# Designing a minibinder for a Post-SET domain-containing protein

The target was a Post-SET domain-containing protein from leotiomyceta.

Target sequence: MIVTPSWQQPSHPDLIQVISSPDKFGNFALSLVSLPAGAFFARIDKYHFVNDRSYATVEASQGRHLELDSDLLYVNHSCDPALEFDVTRMEVRVSHHRRLNKGDELTFFYPSTELHMAQPFDCHCRASECKGRIAGAAQMEPSHLDEYWLNQHVQEQLARKNYANDVIVATER

Starting binder: DIEELLSFTEEERARLAEELGEEEIERLEAEARRVLESGDMERLRELFRFAIDAAEEKPAYKVFLVLLYRAKVAMVGPHHR

Computed backbone of the complex, before any changes:
Amino acid sequence: MIVTPSWQQPSHPDLIQVISSPDKFGNFALSLVSLPAGAFFARIDKYHFVNDRSYATVEASQGRHLELDSDLLYVNHSCDPALEFDVTRMEVRVSHHRRLNKGDELTFFYPSTELHMAQPFDCHCRASECKGRIAGAAQMEPSHLDEYWLNQHVQEQLARKNYANDVIVATER
Amino acid sequence: DIEELLSFTEEERARLAEELGEEEIERLEAEARRVLESGDMERLRELFRFAIDAAEEKPAYKVFLVLLYRAKVAMVGPHHR
């Protein structure tokens, strides 16, 4: 489905090239810059809060969802992400694992903000360690999550879930 | 119909023709088709970078990005937000 932006495009003319398809294939974003690993990419400064999660929302803290009102909306999922979306500091940084090159697809790891996704999907990112089904951090093996930078609210919610599961197992003995 | 996905539309060709010759336009179509046939994701990445760089001097090369996107979707399937 093609989404019509509610903002002036381009929102980031020096950073992001959005590619739109008139067909059913949707949109994606390419980097216009090369930056070292860990570098600042962009401020998350155009968004609004919404009451319920949807395929278009980003969870900013437990139970608080936002919709992005800029071309950052077109940043798709990857299991080998180019970017980290830090919703605590409201900034996007280049991944700490590798540099960003001009022409690279802009991606982030969606479970890094989503404990449970509103619309799970099968990932075809072609990363060598692609996780396949992407449904949120709660649906992933903890050992697979250790490889990823995760937002604090996700880590906190995972810790509470793991504690609850441990209590359940202990009481069943 | 892969060939329909990897051919420029009339509108796209018209935009390209403002700045590029027909031989170059056909070469760009051939490159996208070759990437789809080979499944070479590294070559696809190189072509995206080429188009971004070329567009700095000839903005019509941004139209090539749309064709490359169709090739990517055909290789790996549709993306989700």
């Amino acid at each position: 489905m093609i989404v019509t932006p509610s903002w002036q495009q381009p929102s980031h003319p020096d950073l992001i090239q959005v590619i739109s398809s008139p067909d059913k294939f949707g949109n994606f974003a390419l980097s216009l810059v090369s930056l070292p690993a860990g570098a600042f990419f962009a401020r998350i400064d155009k968004y609004h809060f919404v009451n319920d999660r949807s395929y278009a929302t980003v969870e900013a803290s437990q139970g608080r969802h936002l919709e992005l009102d800029s071309d950052l909306l077109y940043v798709n999922h990857s299991c080998d992400p180019a970017l980290e979306f830090d919703v605590t500091r409201m900034e996007v940084r280049v991944s700490h694992h590798r540099r960003l090159n001009k022409g690279d697809e802009l991606t982030f790891f969606y479970p890094s903000t989503e404990l449970h996704m509103a619309q799970p999907f099968d990932c075809h990112c072609r990363a060598s360690e692609c996780k396949g089904r992407i449904a949120g951090a709660a649906q992933m093996e903890p050992s697979h999550l250790d490889e990823y930078w995760l937002n604090q609210h996700v880590q906190e919610q995972l810790a509470r879930k793991n504690y609850a599961n441990d209590v359940i197992v202990a009481t069943e003995r | 119909d892969i060939e329909e996905l990897l051919s420029f539309t009339e509108e796209e060709r018209a935009r390209l023709a403002e700045e590029l010759g027909e031989e170059e336009i056909e070469r760009l179509e051939a490159e996208a088709r070759r990437v789809l046939e080979s499944g070479d994701m590294e070559r696809l990445r190189e072509l995206f970078r080429f188009a971004i760089d070329a567009a700095e001097e000839k903005p019509a090369y941004k139209v090539f990005l749309v064709l490359l996107y169709r090739a990517k979707v055909a290789m790996v399937g549709p993306h989700h937000r």

All structures and outcomes here were computed, and none was confirmed by experiment.

## Step 1: I52R and Y69W

The binder's Ile52, in helix 3, packed against the target's Gln17, Leu32 and Lys102. Its Tyr69, in helix 4, lay against target Ile19, Ser21, Phe25, Gly26 and Phe28, hydrogen bonding to the backbone of Phe25 and Gly26. With I52R and Y69W in place, the binder was predicted to bind far worse than the start. No reliable pose emerged. Positive charge near Lys102 or a bulkier ring could have been responsible.

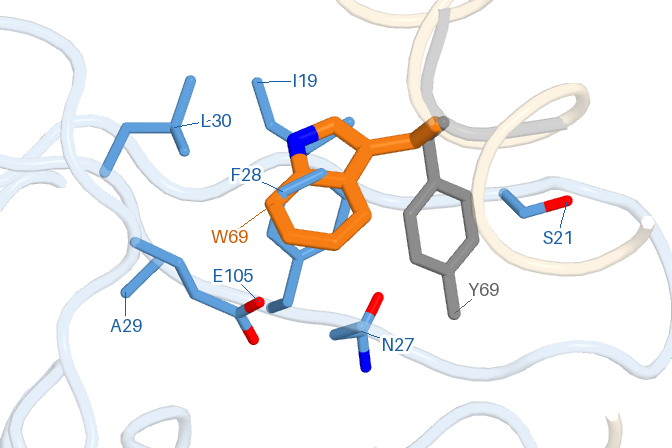
Y69W, overlaid on the earlier pose near target Ile19, Ser21 and Phe28, with the old side chain gray, the new one orange and target residues blue. In every panel, a dashed line is a polar contact in that particular model; some don't hold up in repeat predictions, and the text doesn't count them.

## Step 2: R45L and L65P

Binder Arg45 grazed the target's Asp104, while Leu65, in helix 4, rested on target Gln17 and Ile19. The mutant looked like a step backward in predicted binding. Pro65 met Ile19 and Leu30, and binder Tyr69 lost several contacts. Proline probably disturbed the helix, although R45L was not tested separately.

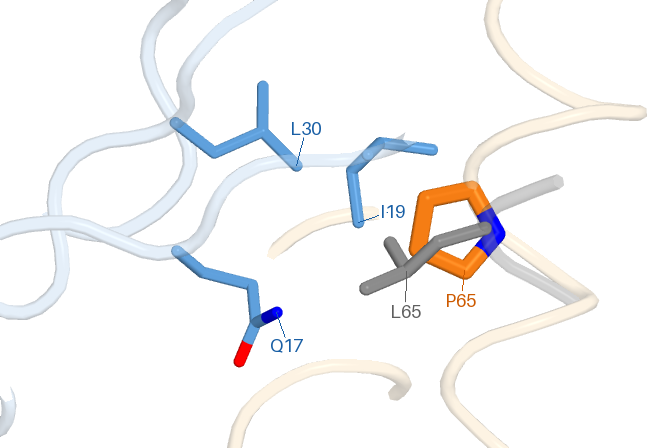
L65P beside target Gln17, Ile19 and Leu30.

## Step 3: I52N and V66T

These polar substitutions replaced the binder's well-packed Ile52 and its Val66, which only brushed target Ile19 and Ser20. Predicted binding was sharply down against the best design so far, and the binder could not be placed with confidence. Losing hydrophobic packing at 52 seemed the likelier cause.

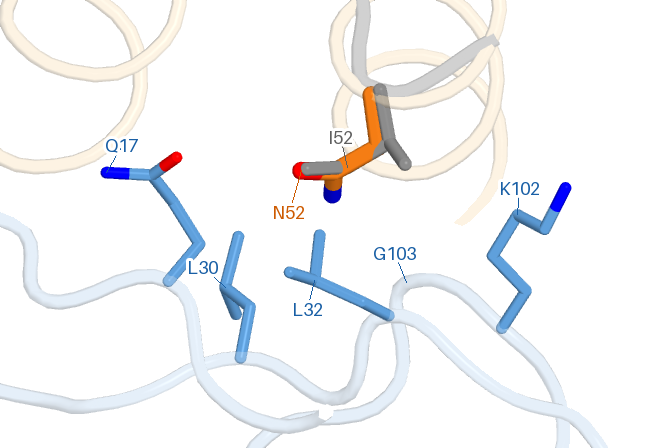
I52N, overlaid on the earlier pose near target Gln17, Leu32 and Lys102.

## Step 4: V66L

Binder Val66 sat at the fringe of target Ile19 and Ser20. Following V66L, the binder was expected to bind about as strongly as before, and the mutation was not kept. Leucine made the same glancing contact, so its extra carbon apparently added little.

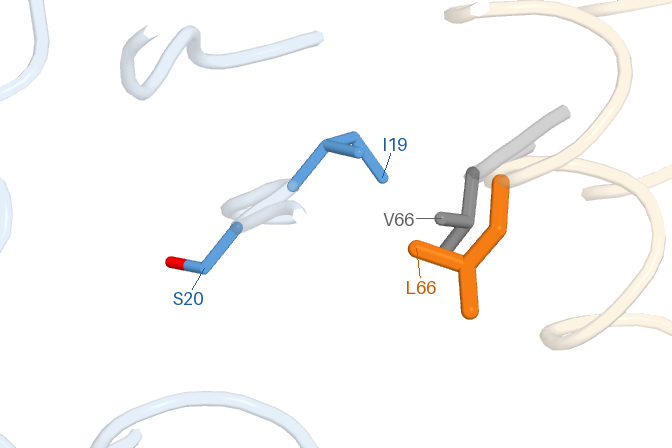
V66L near target Ile19 and Ser20.

## Step 5: I52Y and Y69T

This step put a ring at binder position 52, beside target Leu32, and removed the one lying against target Phe25 and Phe28. For this variant, predicted affinity fell steeply, with no dependable pose. Crowding at 52, lost packing at 69, or both might have explained it.

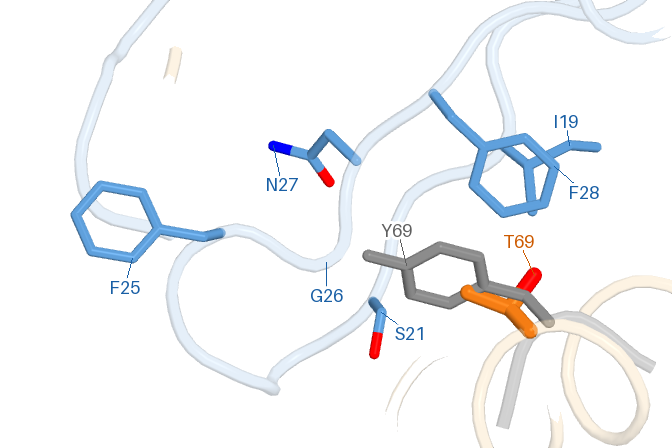
Y69T near target Ile19, Phe25 and Phe28.

## Step 6: G77Q

Gly77, in the loop after the binder's helix 4, had no lasting target contact. Binding was modelled for G77Q, and the mutation hurt it. Glutamine just reached target His124, but the pose shifted and binder Tyr69 lost contacts with Ile19, Ser21 and the Phe25 backbone. The loop may have needed a backbone shape that glycine adopts easily.

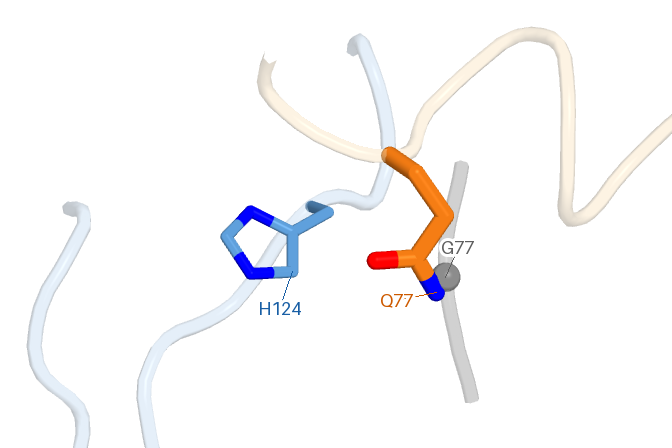
G77Q near target His124.

## Step 7: Y69T and R81K

Binder Tyr69 covered the target patch around Phe25, and the terminal Arg81 hydrogen bonded to target Tyr110 and the Leu73 backbone. With Y69T and R81K in place, the binder was predicted to bind worse. Thr69 retained only Ile19 and Phe28, while Lys81 lay against Tyr55, Ala56 and Tyr110. Lost hydrogen bonds at either site may have mattered. Because Y69T allowed a pose here, I52Y probably contributed to the result in step 5.

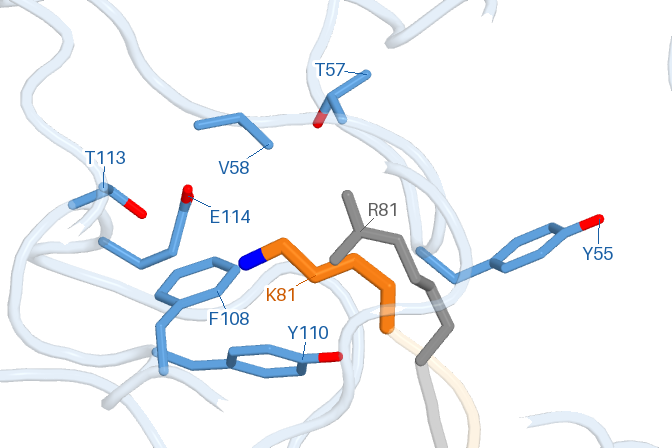
R81K near target Tyr55, Tyr110 and Glu114.

## Step 8: I52L and M75I

Binder Ile52 sat among target Gln17, Leu32 and Lys102, whereas Met75 made no consistent contact. The mutant looked like an improvement in predicted binding and became the best design so far. Leu52 kept those partners and added Leu30, binder Arg49 settled against Lys102, and Ile75 skimmed Arg126. Leucine's shape plausibly fitted better, though neither mutation was isolated.

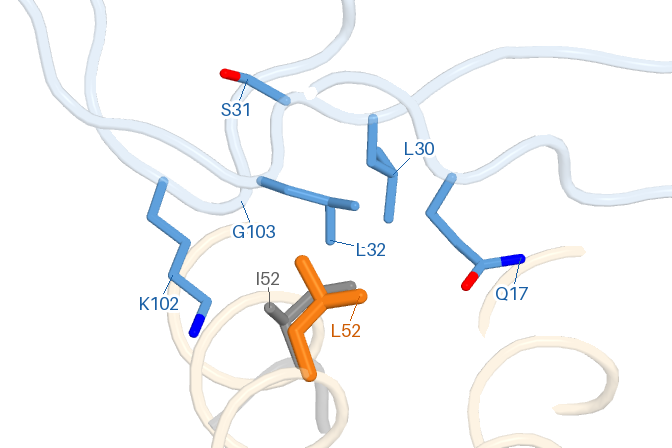
I52L among target Gln17, Leu30, Leu32 and Lys102.

## Step 9: Y69G and H79S

Binder Tyr69 still packed on target Ile19, Ser21, Phe25 and Phe28, and His79, in the tail, leaned on target Asn76. Predicted binding was far up against the best design so far, and both mutations were carried forward.

Gly69 hardly reached Phe28, but Ser79 paired backbone to backbone with Phe25 and also hydrogen bonded to Asn76 and the Asn27 backbone. Binder His80 gained contacts with Tyr55 and Tyr110, and Arg81 with Asn27. Together, the smaller residues may have made room for the tail to settle onto the target.

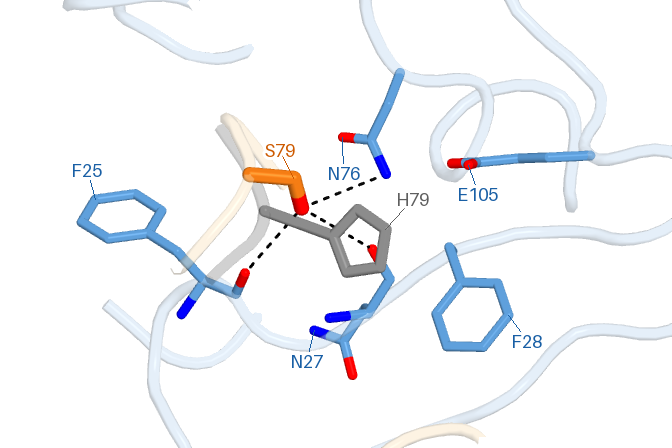
H79S beside target Phe25, Asn27 and Asn76.

## Step 10: M41N

Met41, in the binder's helix 3, lightly touched target Arg126. Following M41N, the binder was expected to bind more weakly. Asn41 was equally peripheral, yet binder His80 and Arg81 lost hydrogen bonds to Tyr55, Asn27 and Leu73. The local contacts did not explain this distant effect.

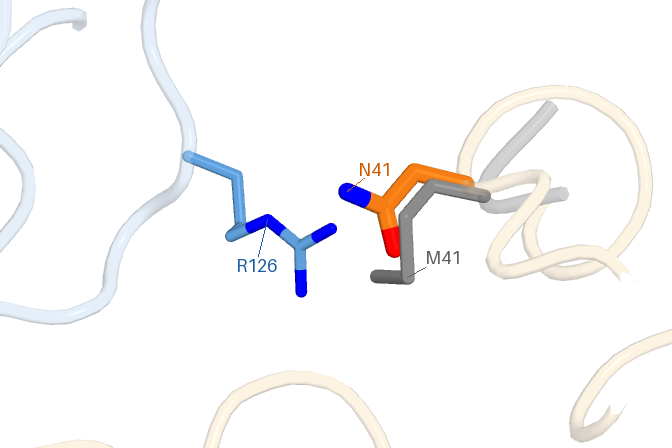
M41N near target Arg126.

## Step 11: R15E and L36A

Binder Arg15 and Leu36, in helices 1 and 2, had no regular contact with the target. For this variant, predicted affinity stayed about level, and it was set aside. Both new residues remained off the interface, probably why little changed, although binder His80 lost its hydrogen bond to Tyr55.

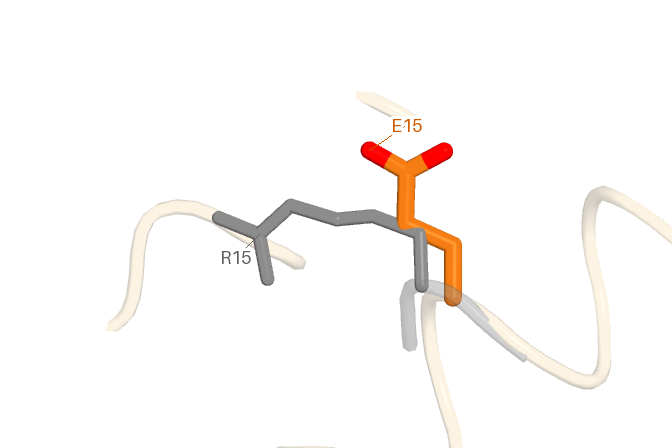
R15E, with no target residue close enough to draw.

## Step 12: V76E

Val76, at the end of the binder's helix 4, packed against target Arg126. Binding was modelled for V76E, which neither helped nor hurt appreciably and was not kept. Glutamate formed no salt bridge with Arg126 and lay near the like-charged target Glu105. This position seemed tolerant.

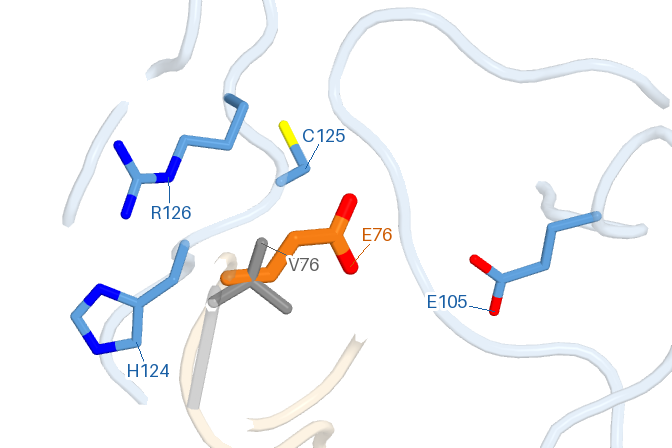
V76E near target Glu105 and Arg126.

## Step 13: F48T

Phe48, in the binder's helix 3, packed against target Phe28 and Leu30. With F48T in place, the binder was predicted to bind far worse. Threonine reached only Leu30, while binder Leu52 lost Leu30 and Leu65 lost Gln17. The ring probably both covered this hydrophobic patch and seated its neighbours.

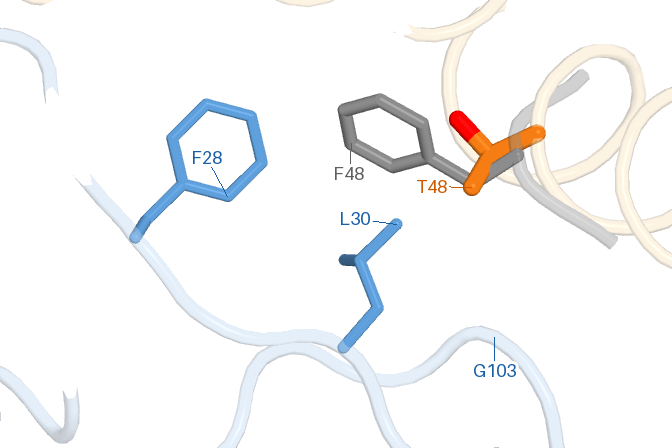
F48T near target Phe28, Leu30 and Gly103.

## Step 14: S79Q and R81K

Binder Ser79 hydrogen bonded to target Phe25, Asn27 and Asn76, and Arg81 to Asn27, Tyr55, Leu73, Asn76 and Tyr110. The mutant looked like a wash in predicted binding and was not adopted. Gln79 preserved the backbone pairing with Phe25, while Lys81 found a salt bridge with Glu114 and a hydrogen bond to the Thr57 backbone. These new contacts may have offset the lost ones.

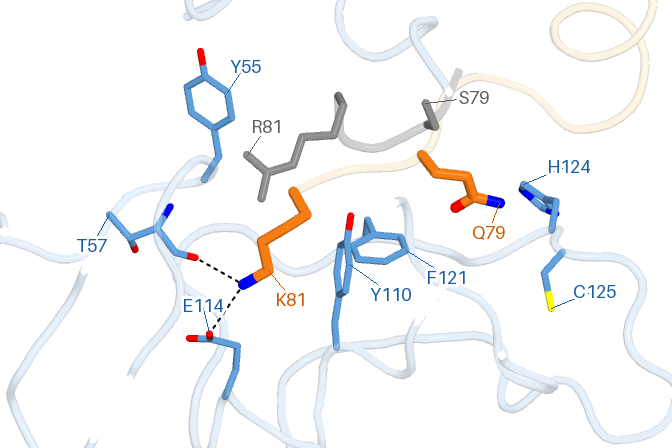
R81K and S79Q, with the old binder overlaid on the new pose, near target Tyr55, Thr57, Tyr110 and Glu114.

## Step 15: F48L and L52A

Binder Phe48 and Leu52 shared target Leu30, with Phe48 also on Phe28 and Leu52 on Gln17, Leu32 and Lys102. Predicted binding was far down against the best design so far. Leu48 packed only on Gly103 and Ala52 only on Lys102, and binder Arg45 lost its salt bridge to Asp104. Shrinking both side chains likely left the hydrophobic patch underfilled.

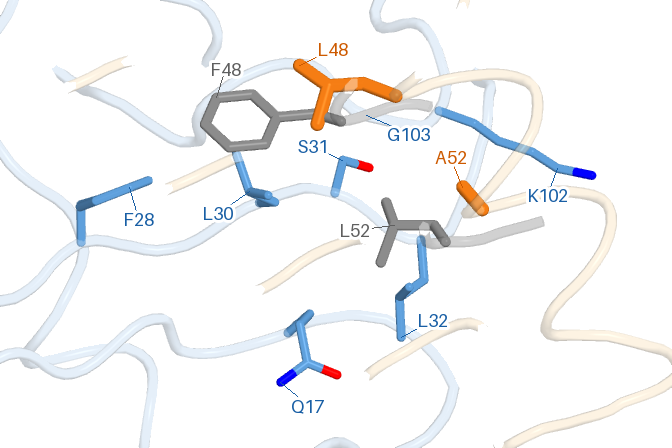
F48L and L52A near target Phe28, Leu30, Leu32 and Lys102.

## Step 16: E19D and V76I

Binder Glu19, in helix 1, had no persistent target contact, and Val76 rested on target Arg126. Following these mutations, the binder was expected to bind about as strongly as before, so neither was retained. Asp19 stayed off the interface and Ile76 still met Arg126, as might be expected of conservative changes.

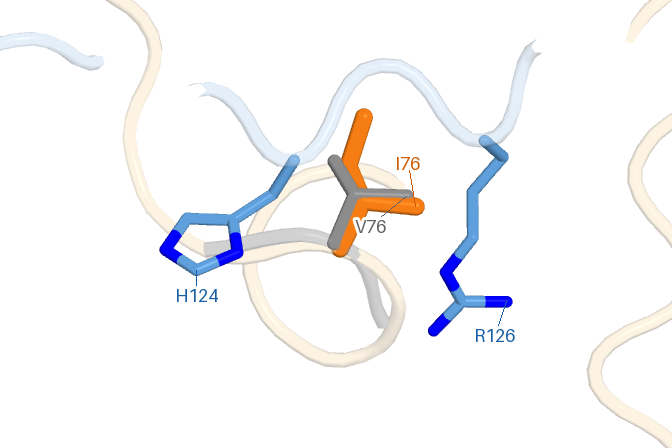
V76I near target His124 and Arg126.

## Step 17: H80Y

The binder's His80 packed on target Tyr110 and Phe121 and hydrogen bonded to the Tyr55 backbone. For the H80Y variant, predicted affinity rose, making it the best design so far. Tyr80 added packing on Tyr55 and Met117, and its backbone hydrogen bonded to Tyr55 and Asn76. The larger ring probably filled this aromatic site better, outweighing binder Ser79's lost contacts with Asn76.

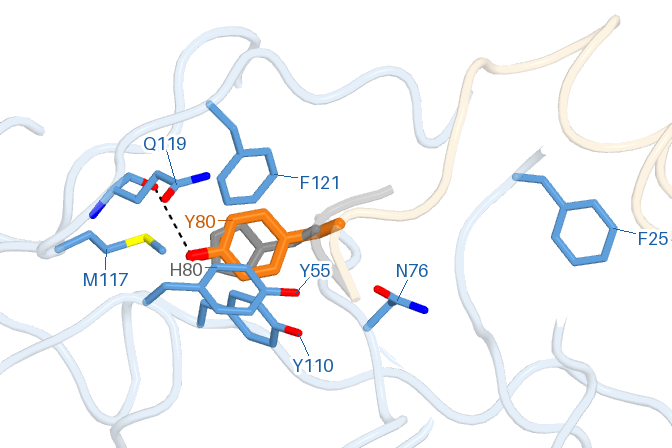
H80Y among target Tyr55, Asn76, Tyr110, Met117 and Phe121.

## Step 18: R49W and R81E

Binder Arg49 lay against the like-charged target Lys102, while Arg81 hydrogen bonded to target Asn27, Leu73, Asn76 and Tyr110. Binding was modelled for the pair, which hurt it badly. Trp49 still packed on Lys102, but Glu81 lost the arginine's contacts and sat near the negative Asp122. Charge reversal in the tail was the likelier cause, though a role for R49W could not be excluded.

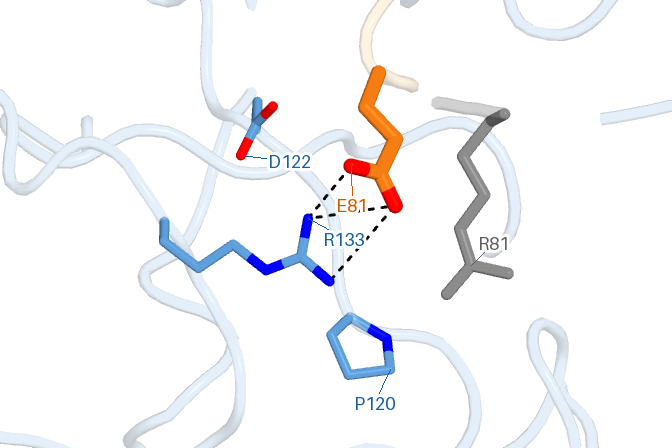
R81E, with the old binder overlaid on the new pose, near target Pro120, Asp122 and Arg133.

## The final design

The best design overall came from step 17 and carried I52L, Y69G, M75I, H79S and H80Y. It had a confidently modelled interface and was predicted to bind far better than the start.

Final binder: DIEELLSFTEEERARLAEELGEEEIERLEAEARRVLESGDMERLRELFRFALDAAEEKPAYKVFLVLLGRAKVAIVGPSYR

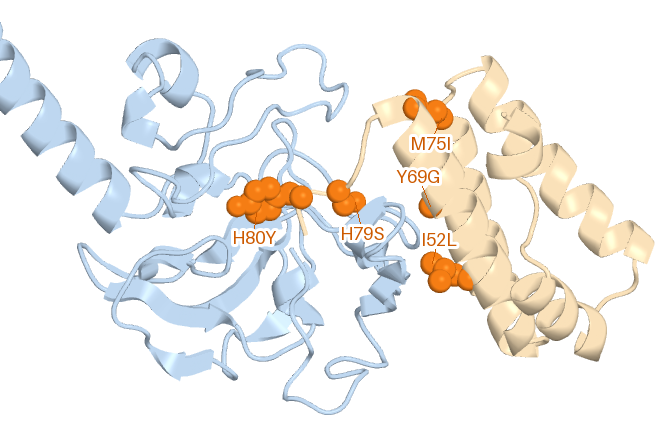
The final complex, with the target pale blue, the binder pale orange and side chains that differ from the start as orange spheres.

## What this target wants from a binder

The predictions favored a hydrophobic anchor on helix 3, with Phe48 on target Phe28 and Leu30, and a medium aliphatic residue, preferably leucine, at 52. Around it, binder Asp53 and Glu56 paired with target Lys102, Arg45 with Asp104 and Lys72 with Glu105, although none of these salt bridges was tested alone. Binder Leu65 covered target Gln17 and Ile19.

They also favored a closely seated tail: glycine at 69 combined with serine at 79, backbone pairing with target Phe25, tyrosine at 80 among target Tyr55, Tyr110, Met117 and Phe121, and a positive residue at 81. Binder positions 15, 19, 36, 66 and 76 tolerated the changes tried.

The predictions argued against shrinking Phe48 and against G77Q and M41N. Less certainly, because these came paired with other mutations, they disfavored polar, bulky or tiny residues at 52, proline at 65 and a negative charge at 81.